# Variants of a minibinder against a bacterial class II aldolase/adducin domain protein

The target is a bacterial class II aldolase/adducin N-terminal domain-containing protein.

Target sequence: MLMEKERRLLVEYGQKLITSGLTRGTGGNLSIFSREEKLMAITPTGMDYFKTKLEDIVVMNLKGKIVDGNRMPSSEYEMHKIFYENREDINAIIHAHTVYATTLACLNWDLPPVHYLVALAGHNVRCAKYATYGTKELAENALDAMKDRRAVILANHGLLAGANDLLNAFNIAEEIEYCSEIYCRVKSIGDPVILQKEEMDLMVEKFKTYGQKREN

Starting binder sequence: LTRLERLRLELARLDRAHERARVRVEAKNNRAAGRGGLDDAEQRAQVAFYRDYYERRAAIRRQMREAAQ

Predicted starting complex, target first:
Amino acid sequence: MLMEKERRLLVEYGQKLITSGLTRGTGGNLSIFSREEKLMAITPTGMDYFKTKLEDIVVMNLKGKIVDGNRMPSSEYEMHKIFYENREDINAIIHAHTVYATTLACLNWDLPPVHYLVALAGHNVRCAKYATYGTKELAENALDAMKDRRAVILANHGLLAGANDLLNAFNIAEEIEYCSEIYCRVKSIGDPVILQKEEMDLMVEKFKTYGQKREN
Amino acid sequence: LTRLERLRLELARLDRAHERARVRVEAKNNRAAGRGGLDDAEQRAQVAFYRDYYERRAAIRRQMREAAQ
Repeated sequence: MLMEKERRLLVEYGQKLITSGLTRGTGGNLSIFSREEKLMAITPTGMDYFKTKLEDIVVMNLKGKIVDGNRMPSSEYEMHKIFYENREDINAIIHAHTVYATTLACLNWDLPPVHYLVALAGHNVRCAKYATYGTKELAENALDAMKDRRAVILANHGLLAGANDLLNAFNIAEEIEYCSEIYCRVKSIGDPVILQKEEMDLMVEKFKTYGQKREN
Repeated sequence: LTRLERLRLELARLDRAHERARVRVEAKNNRAAGRGGLDDAEQRAQVAFYRDYYERRAAIRRQMREAAQ
């Protein structure tokens, strides 16, 4: 089975989107890219994550051709593919309609460094310009806004996070959702104190080794 | 030639043969676009064409990794 290990991870983390509370229902989509084989494994369109099996995961090449799988890919596959084509540091992507990041999305707000954990994605998280889901325009807007970052808020839509592997992409999505909740709550009470660029520079460096410590 | 060098040549031959066949497959698929796209049997055949190539490619690359150890 092509990309069998990647398919197992996608089934597991698709269910984890629900059990962790990041999404409800069938919203969102996940993918993993093999740079060696130049193949993307992606979740199918419109399937319950708990009913998704390994054979339901769709394998595609970078020309958008289906290589294996019995299902149609997520309607948003262009938004995943564009990162694999343009970002060598990104080999996994998680997209979800998380409550608090989507709240910021519906305001068309960036997420400033209100918390040091924002540094998992970079100096801030930008909000990409709105475009209709499933279009190349949305993919282009997401890529542009995510420059030098590992997460992006999609206007009136949701959150996208990318990393070198699916575990790290999922961790970024969780922490950015947490930071988005904090930001929404702070804005309801007062004016947030935003971390300075110099502190965020330091924090980005600290997080380069964060995952390695957890694997020890 | 070493085993690794032979495998690299085999991979290159596979990639070139696939590219020639892909051009013909895509020309056929372009003609189907005028009929409203591929039918189910044509779609399954296209998937099988790409799957065969990538499976064979992955097998050669696995052997290359073994030869490099």

All structures and effects on binding described here are computed, and should be read as plausible estimates rather than measurements.

## Val47Met

Predicted affinity after Val47Met stands far below that of the starting design, which remains the incumbent, the best design so far. Val47, in the binder's second helix, rests against target Ile66. The mutant cannot be placed reliably on the target, so a poor fit of the longer methionine is only an inference.

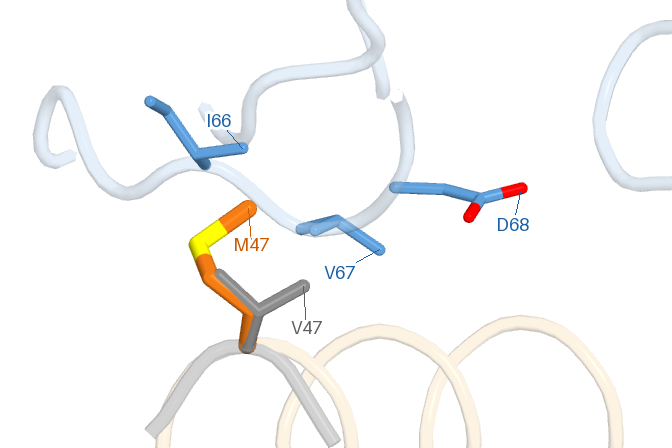
Val47Met overlaid on the earlier pose, with the old side chain gray, the new one orange, and target Ile66, Val67 and Asp68 blue. Throughout, dashed lines are the polar contacts of just the one model drawn; the description keeps to bonds found in a majority of the models.

## Glu19Tyr

With Glu19Tyr swapped in, the design becomes a much weaker binder in the prediction. Glu19, in the binder's first helix, only grazes target Lys63, yet the mutant has no dependable bound structure. An acid near that lysine may be useful, but so slight a contact does not explain the size of the loss.

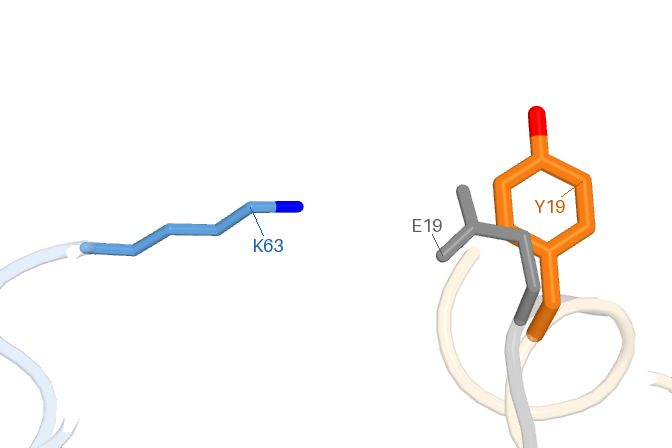
Glu19Tyr overlaid on the earlier pose, beside target Lys63.

## Val47Gln

The modelled effect of Val47Gln is to leave affinity essentially unchanged. Glutamine lies against target Ile66 as valine does, so neither length nor polarity alone appears to exclude a residue here. The contacts do not show why methionine fares so differently, and the incumbent keeps valine.

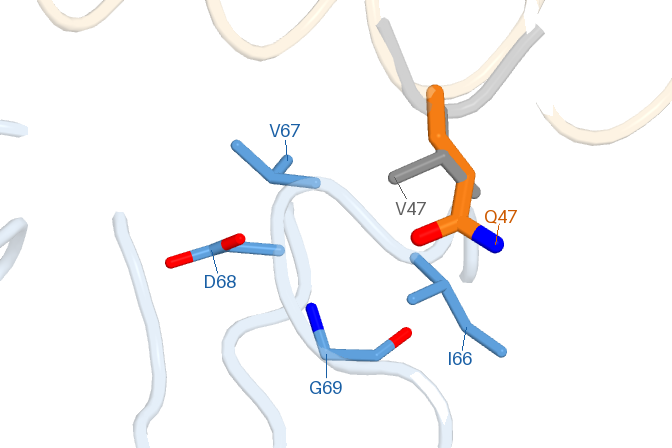
Val47Gln with target Ile66, Val67, Asp68 and Gly69.

## Arg65Leu

Computationally, the Arg65Leu mutant compares very unfavorably with the incumbent. Arg65, near the end of the binder's second helix, forms a salt bridge with target Glu36. Leucine is shorter and uncharged, and the loss of that pairing may be why no convincing complex emerges.

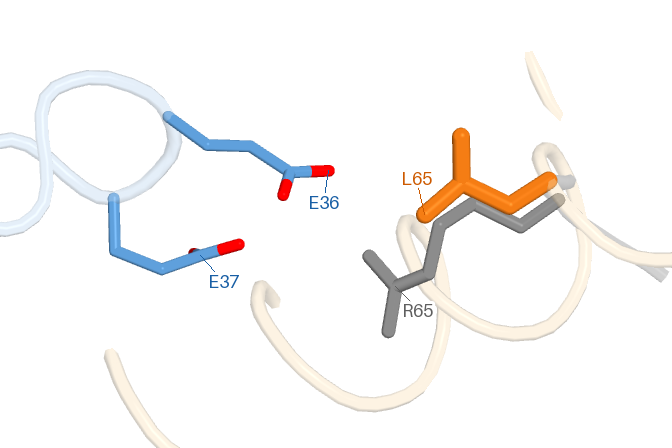
Arg65Leu overlaid on the earlier pose, near target Glu36 and Glu37.

## Arg65Tyr

Arg65Tyr is expected to weaken binding greatly. Tyrosine offers more reach than leucine and can donate a hydrogen bond, but it cannot reproduce the salt bridge to target Glu36, and the binder's placement is again uncertain. Both replacements point to a need for positive charge, and Arg65 stays.

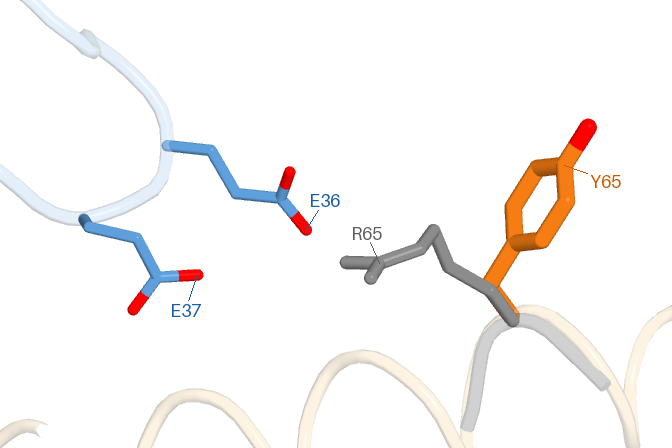
Arg65Tyr overlaid on the earlier pose, near target Glu36 and Glu37.

## Arg57Lys

Computed affinity after Arg57Lys is about level with that of the incumbent, which is retained. Binder Arg57 forms a salt bridge with target Glu37, whereas lysine finds no lasting partner. Binder Arg61 also trades its salt bridge with target Glu36 for a hydrogen bond to that residue's backbone. The bridge from position 57 thus seems dispensable, perhaps because binder Arg61 and Arg65 still engage the acidic loop.

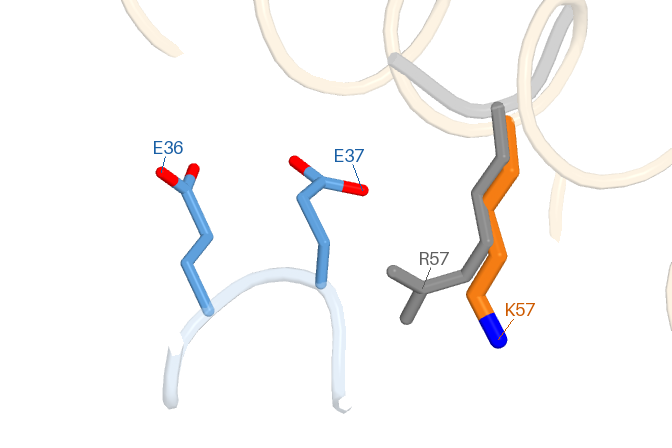
Arg57Lys with target Glu36 and Glu37.

## Glu26Asp

With Glu26Asp in place, the mutant is predicted to bind much like the incumbent, and the change is not adopted. Binder Glu26 forms a salt bridge with target Lys65, which aspartate, one methylene shorter, scarcely reaches. Keeping a negative charge nearby may be enough without a close pairing.

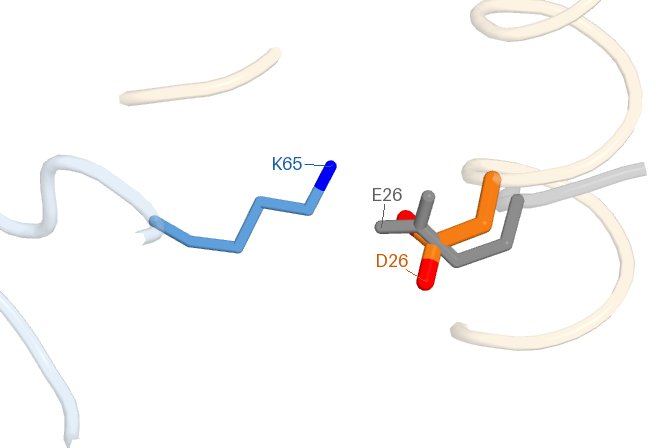
Glu26Asp with target Lys65.

## Ala33Gly

The effect of Ala33Gly is a sharp fall in predicted affinity. Ala33, in the binder's first helix, has no persistent contact with the target, and the mutant has no well-defined binding mode. Contacts offer no explanation, although glycine's backbone flexibility could destabilize the helix.

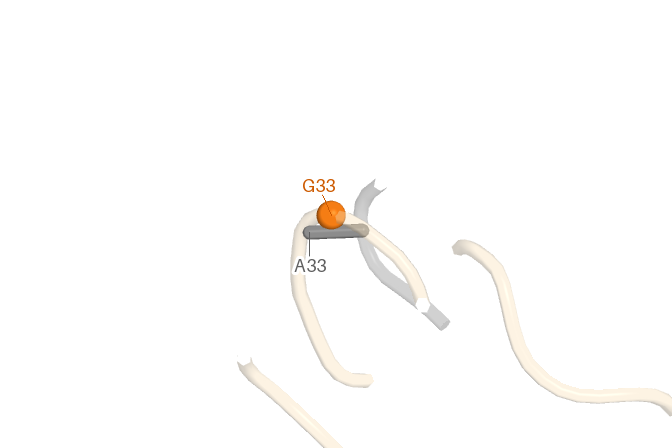
Ala33Gly overlaid on the earlier pose, with no target residue close enough to draw.

## Glu26Ile

In the computation, the binder carrying Glu26Ile binds far less favorably than the incumbent. Isoleucine cannot form glutamate's salt bridge with target Lys65, and no reliable complex is obtained. Since aspartate is tolerated, the likelier causes are the loss of charge or the arrival of a hydrophobic, β-branched residue at a polar helical site.

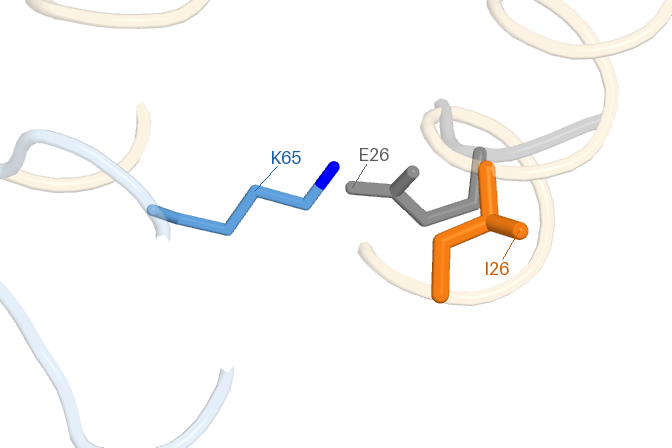
Glu26Ile overlaid on the earlier pose, beside target Lys65.

## Tyr54Leu

The expectation for Tyr54Leu is much weaker binding. Binder Tyr54 nestles against target Leu39, Asn61 and Val67 and forms a hydrogen bond with Asn61, whereas the leucine mutant cannot be positioned with confidence. Leucine lacks both the broad ring and the hydroxyl, so their contributions cannot be separated.

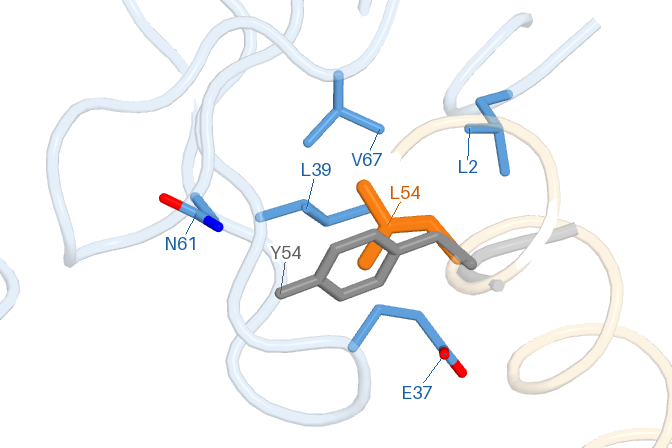
Tyr54Leu overlaid on the earlier pose, among target Leu2, Glu37, Leu39, Asn61 and Val67.

## Asn29Glu

Predicted affinity after Asn29Glu stands above that of the incumbent. Binder Asn29 has no stable partner on the target, but glutamate forms a salt bridge with target Lys65, while binder Glu26 gives up its own bridge to that lysine. The exchange suggests that position 29, about a helical turn further along, presents an acid to the lysine more favorably. This mutant becomes the incumbent.

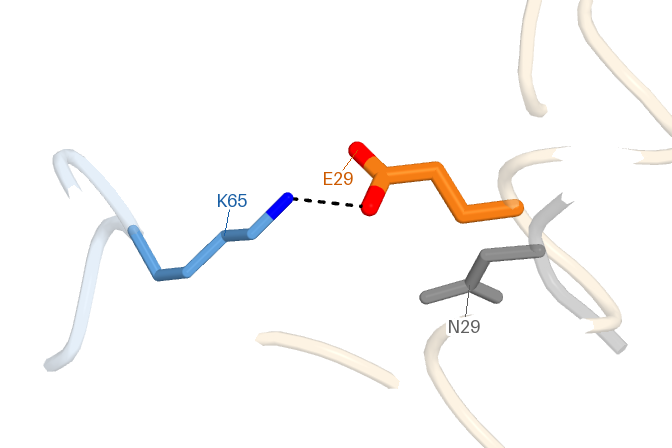
Asn29Glu with target Lys65.

## Ala58Val

Adding Ala58Val yields a design that is modelled as a stronger binder. Binder Ala58 only brushes target Glu37, whereas valine packs against it. The added methyl groups probably fill space beside the glutamate, which has nonpolar methylenes to pack against despite its charge. The incumbent now carries Asn29Glu/Ala58Val.

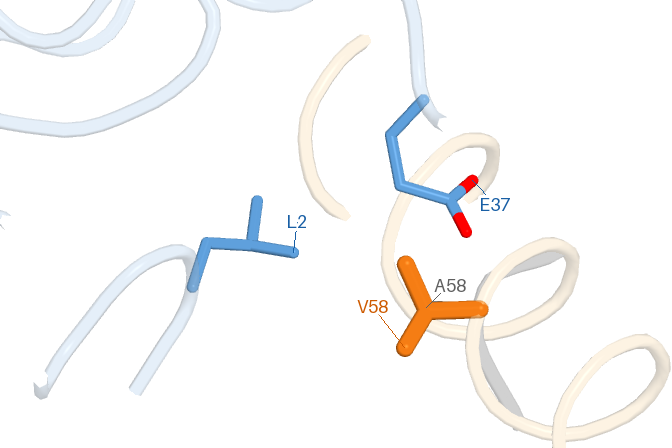
Ala58Val with target Leu2 and Glu37.

## Val47Asn

Val47Asn has the effect of lowering predicted affinity and is not carried forward. In the current incumbent, binder Val47 touches both Ile66 and Asp68 of the target, and asparagine keeps only the Ile66 contact. Short and polar, it may offer less packing surface than valine or the longer glutamine, although glutamine was assessed in the starting design.

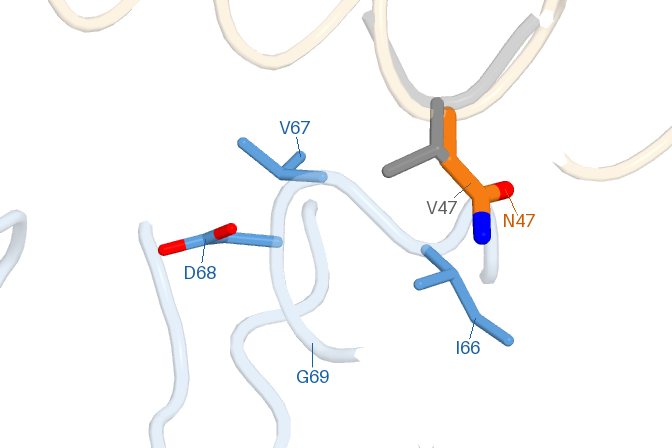
Val47Asn with target Ile66, Val67, Asp68 and Gly69.

## Glu26Ile in the Asn29Glu/Ala58Val background

Computationally, Glu26Ile compares very poorly with this incumbent too, and leaves the bound arrangement unresolved. Binder Glu26 now simply lies against target Lys65, the salt bridge having passed to binder Glu29. Loss of that bridge therefore cannot be the common cause, which supports a broader preference for an acidic or polar residue at position 26.

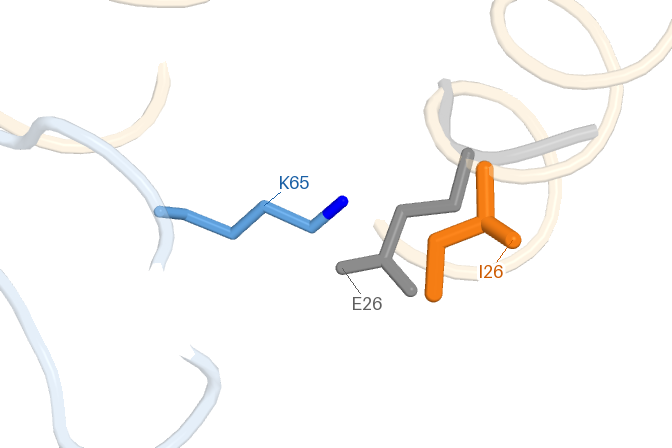
Glu26Ile overlaid on the earlier pose, with target Lys65 drawn.

## Arg51His

Arg51His is expected to weaken binding, so arginine is retained. Binder Arg51 packs against target Asp68, forms a salt bridge with it, and shares a backbone-to-backbone hydrogen bond with target Val67. Histidine touches target Leu2 and Asp68 but makes neither polar interaction. Binder Val47 also loses contact with target Asp68, as does binder Tyr54 with target Leu2. The shorter, largely neutral side chain seems to loosen the surrounding interface.

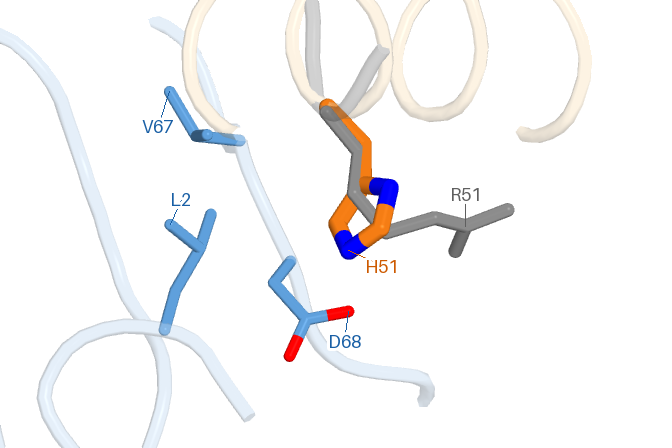
Arg51His with target Leu2, Val67 and Asp68.

## Asn30Asp

Modelled affinity after Asn30Asp is roughly level with that of the incumbent, which stays. Neither residue at binder position 30 makes sustained contact with the target. The contrast with Asn29Glu suggests that an added acid helps when it can reach a partner.

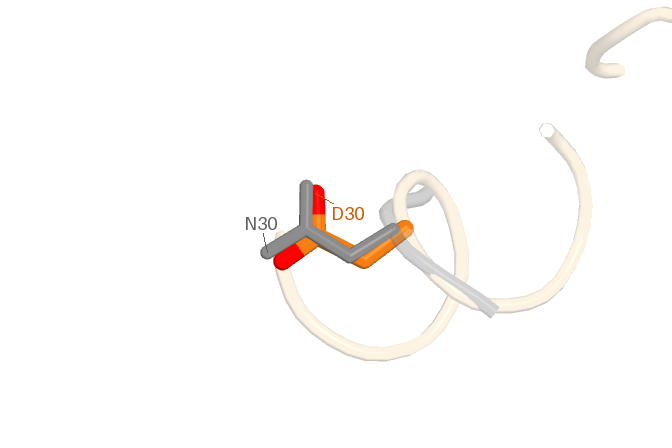
Asn30Asp, with no target residue close enough to draw.

## Arg22Glu

With Arg22Glu introduced, the design is predicted to bind more strongly, and the change is kept. Binder Arg22 holds a positive charge close to target Lys63. Glutamate forms a salt bridge with that lysine instead, and binder Glu26 gains a bridge to it as well. Relief of repulsion and the new attraction probably both contribute.

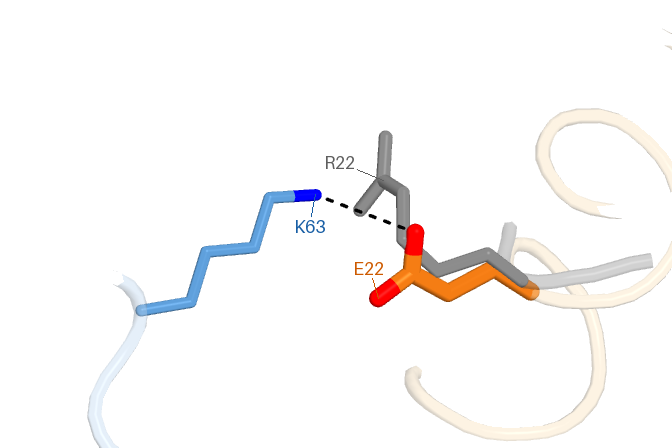
Arg22Glu with target Lys63.

## Arg22Glu/Asn29Glu/Ala58Val

The best design of the series combines Arg22Glu/Asn29Glu/Ala58Val. It is predicted to bind far better than the starting design, and its interface is modelled with confidence.

Final binder sequence: LTRLERLRLELARLDRAHERAEVRVEAKENRAAGRGGLDDAEQRAQVAFYRDYYERRVAIRRQMREAAQ

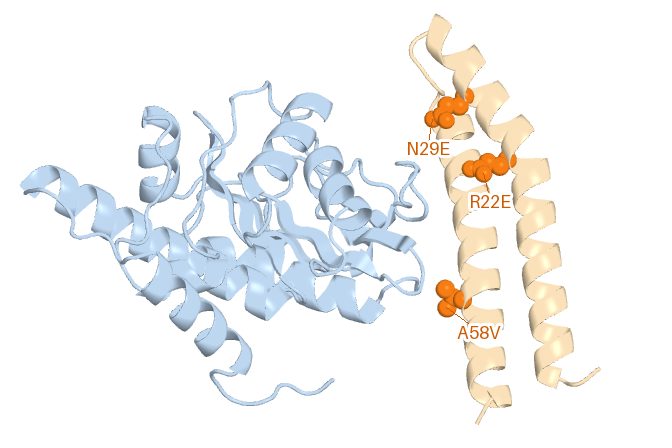
The whole final complex, with the target pale blue, the binder pale orange and the Arg22Glu/Asn29Glu/Ala58Val side chains as orange spheres.

Against this site, which consists mostly of loops, the predictions favor a packed center flanked by complementary charges. The binder's second helix supplies the center. Tyr54 lies against target Leu2, Leu39, Asn61 and Val67, and Arg51 pairs with target Asp68. Binder Tyr50 covers target Lys65 and Val67, although it is never varied. Valine suits binder position 58, beside target Glu37, and position 47, beside target Ile66, where glutamine is also tolerated.

On one flank, target Lys63 and Lys65 favor acids at binder positions 22, 26 and 29. On the other, target Glu36 and Glu37 are met by binder Arg57, Arg61 and Arg65. Position 57 accepts lysine, while position 65 appears to need its charge.

The predictions disfavor arginine at binder position 22, tyrosine at 19, isoleucine at 26, methionine or asparagine at 47, histidine at 51, leucine at 54, and leucine or tyrosine at 65. They also argue against glycine at helical position 33, even though it lies away from the target.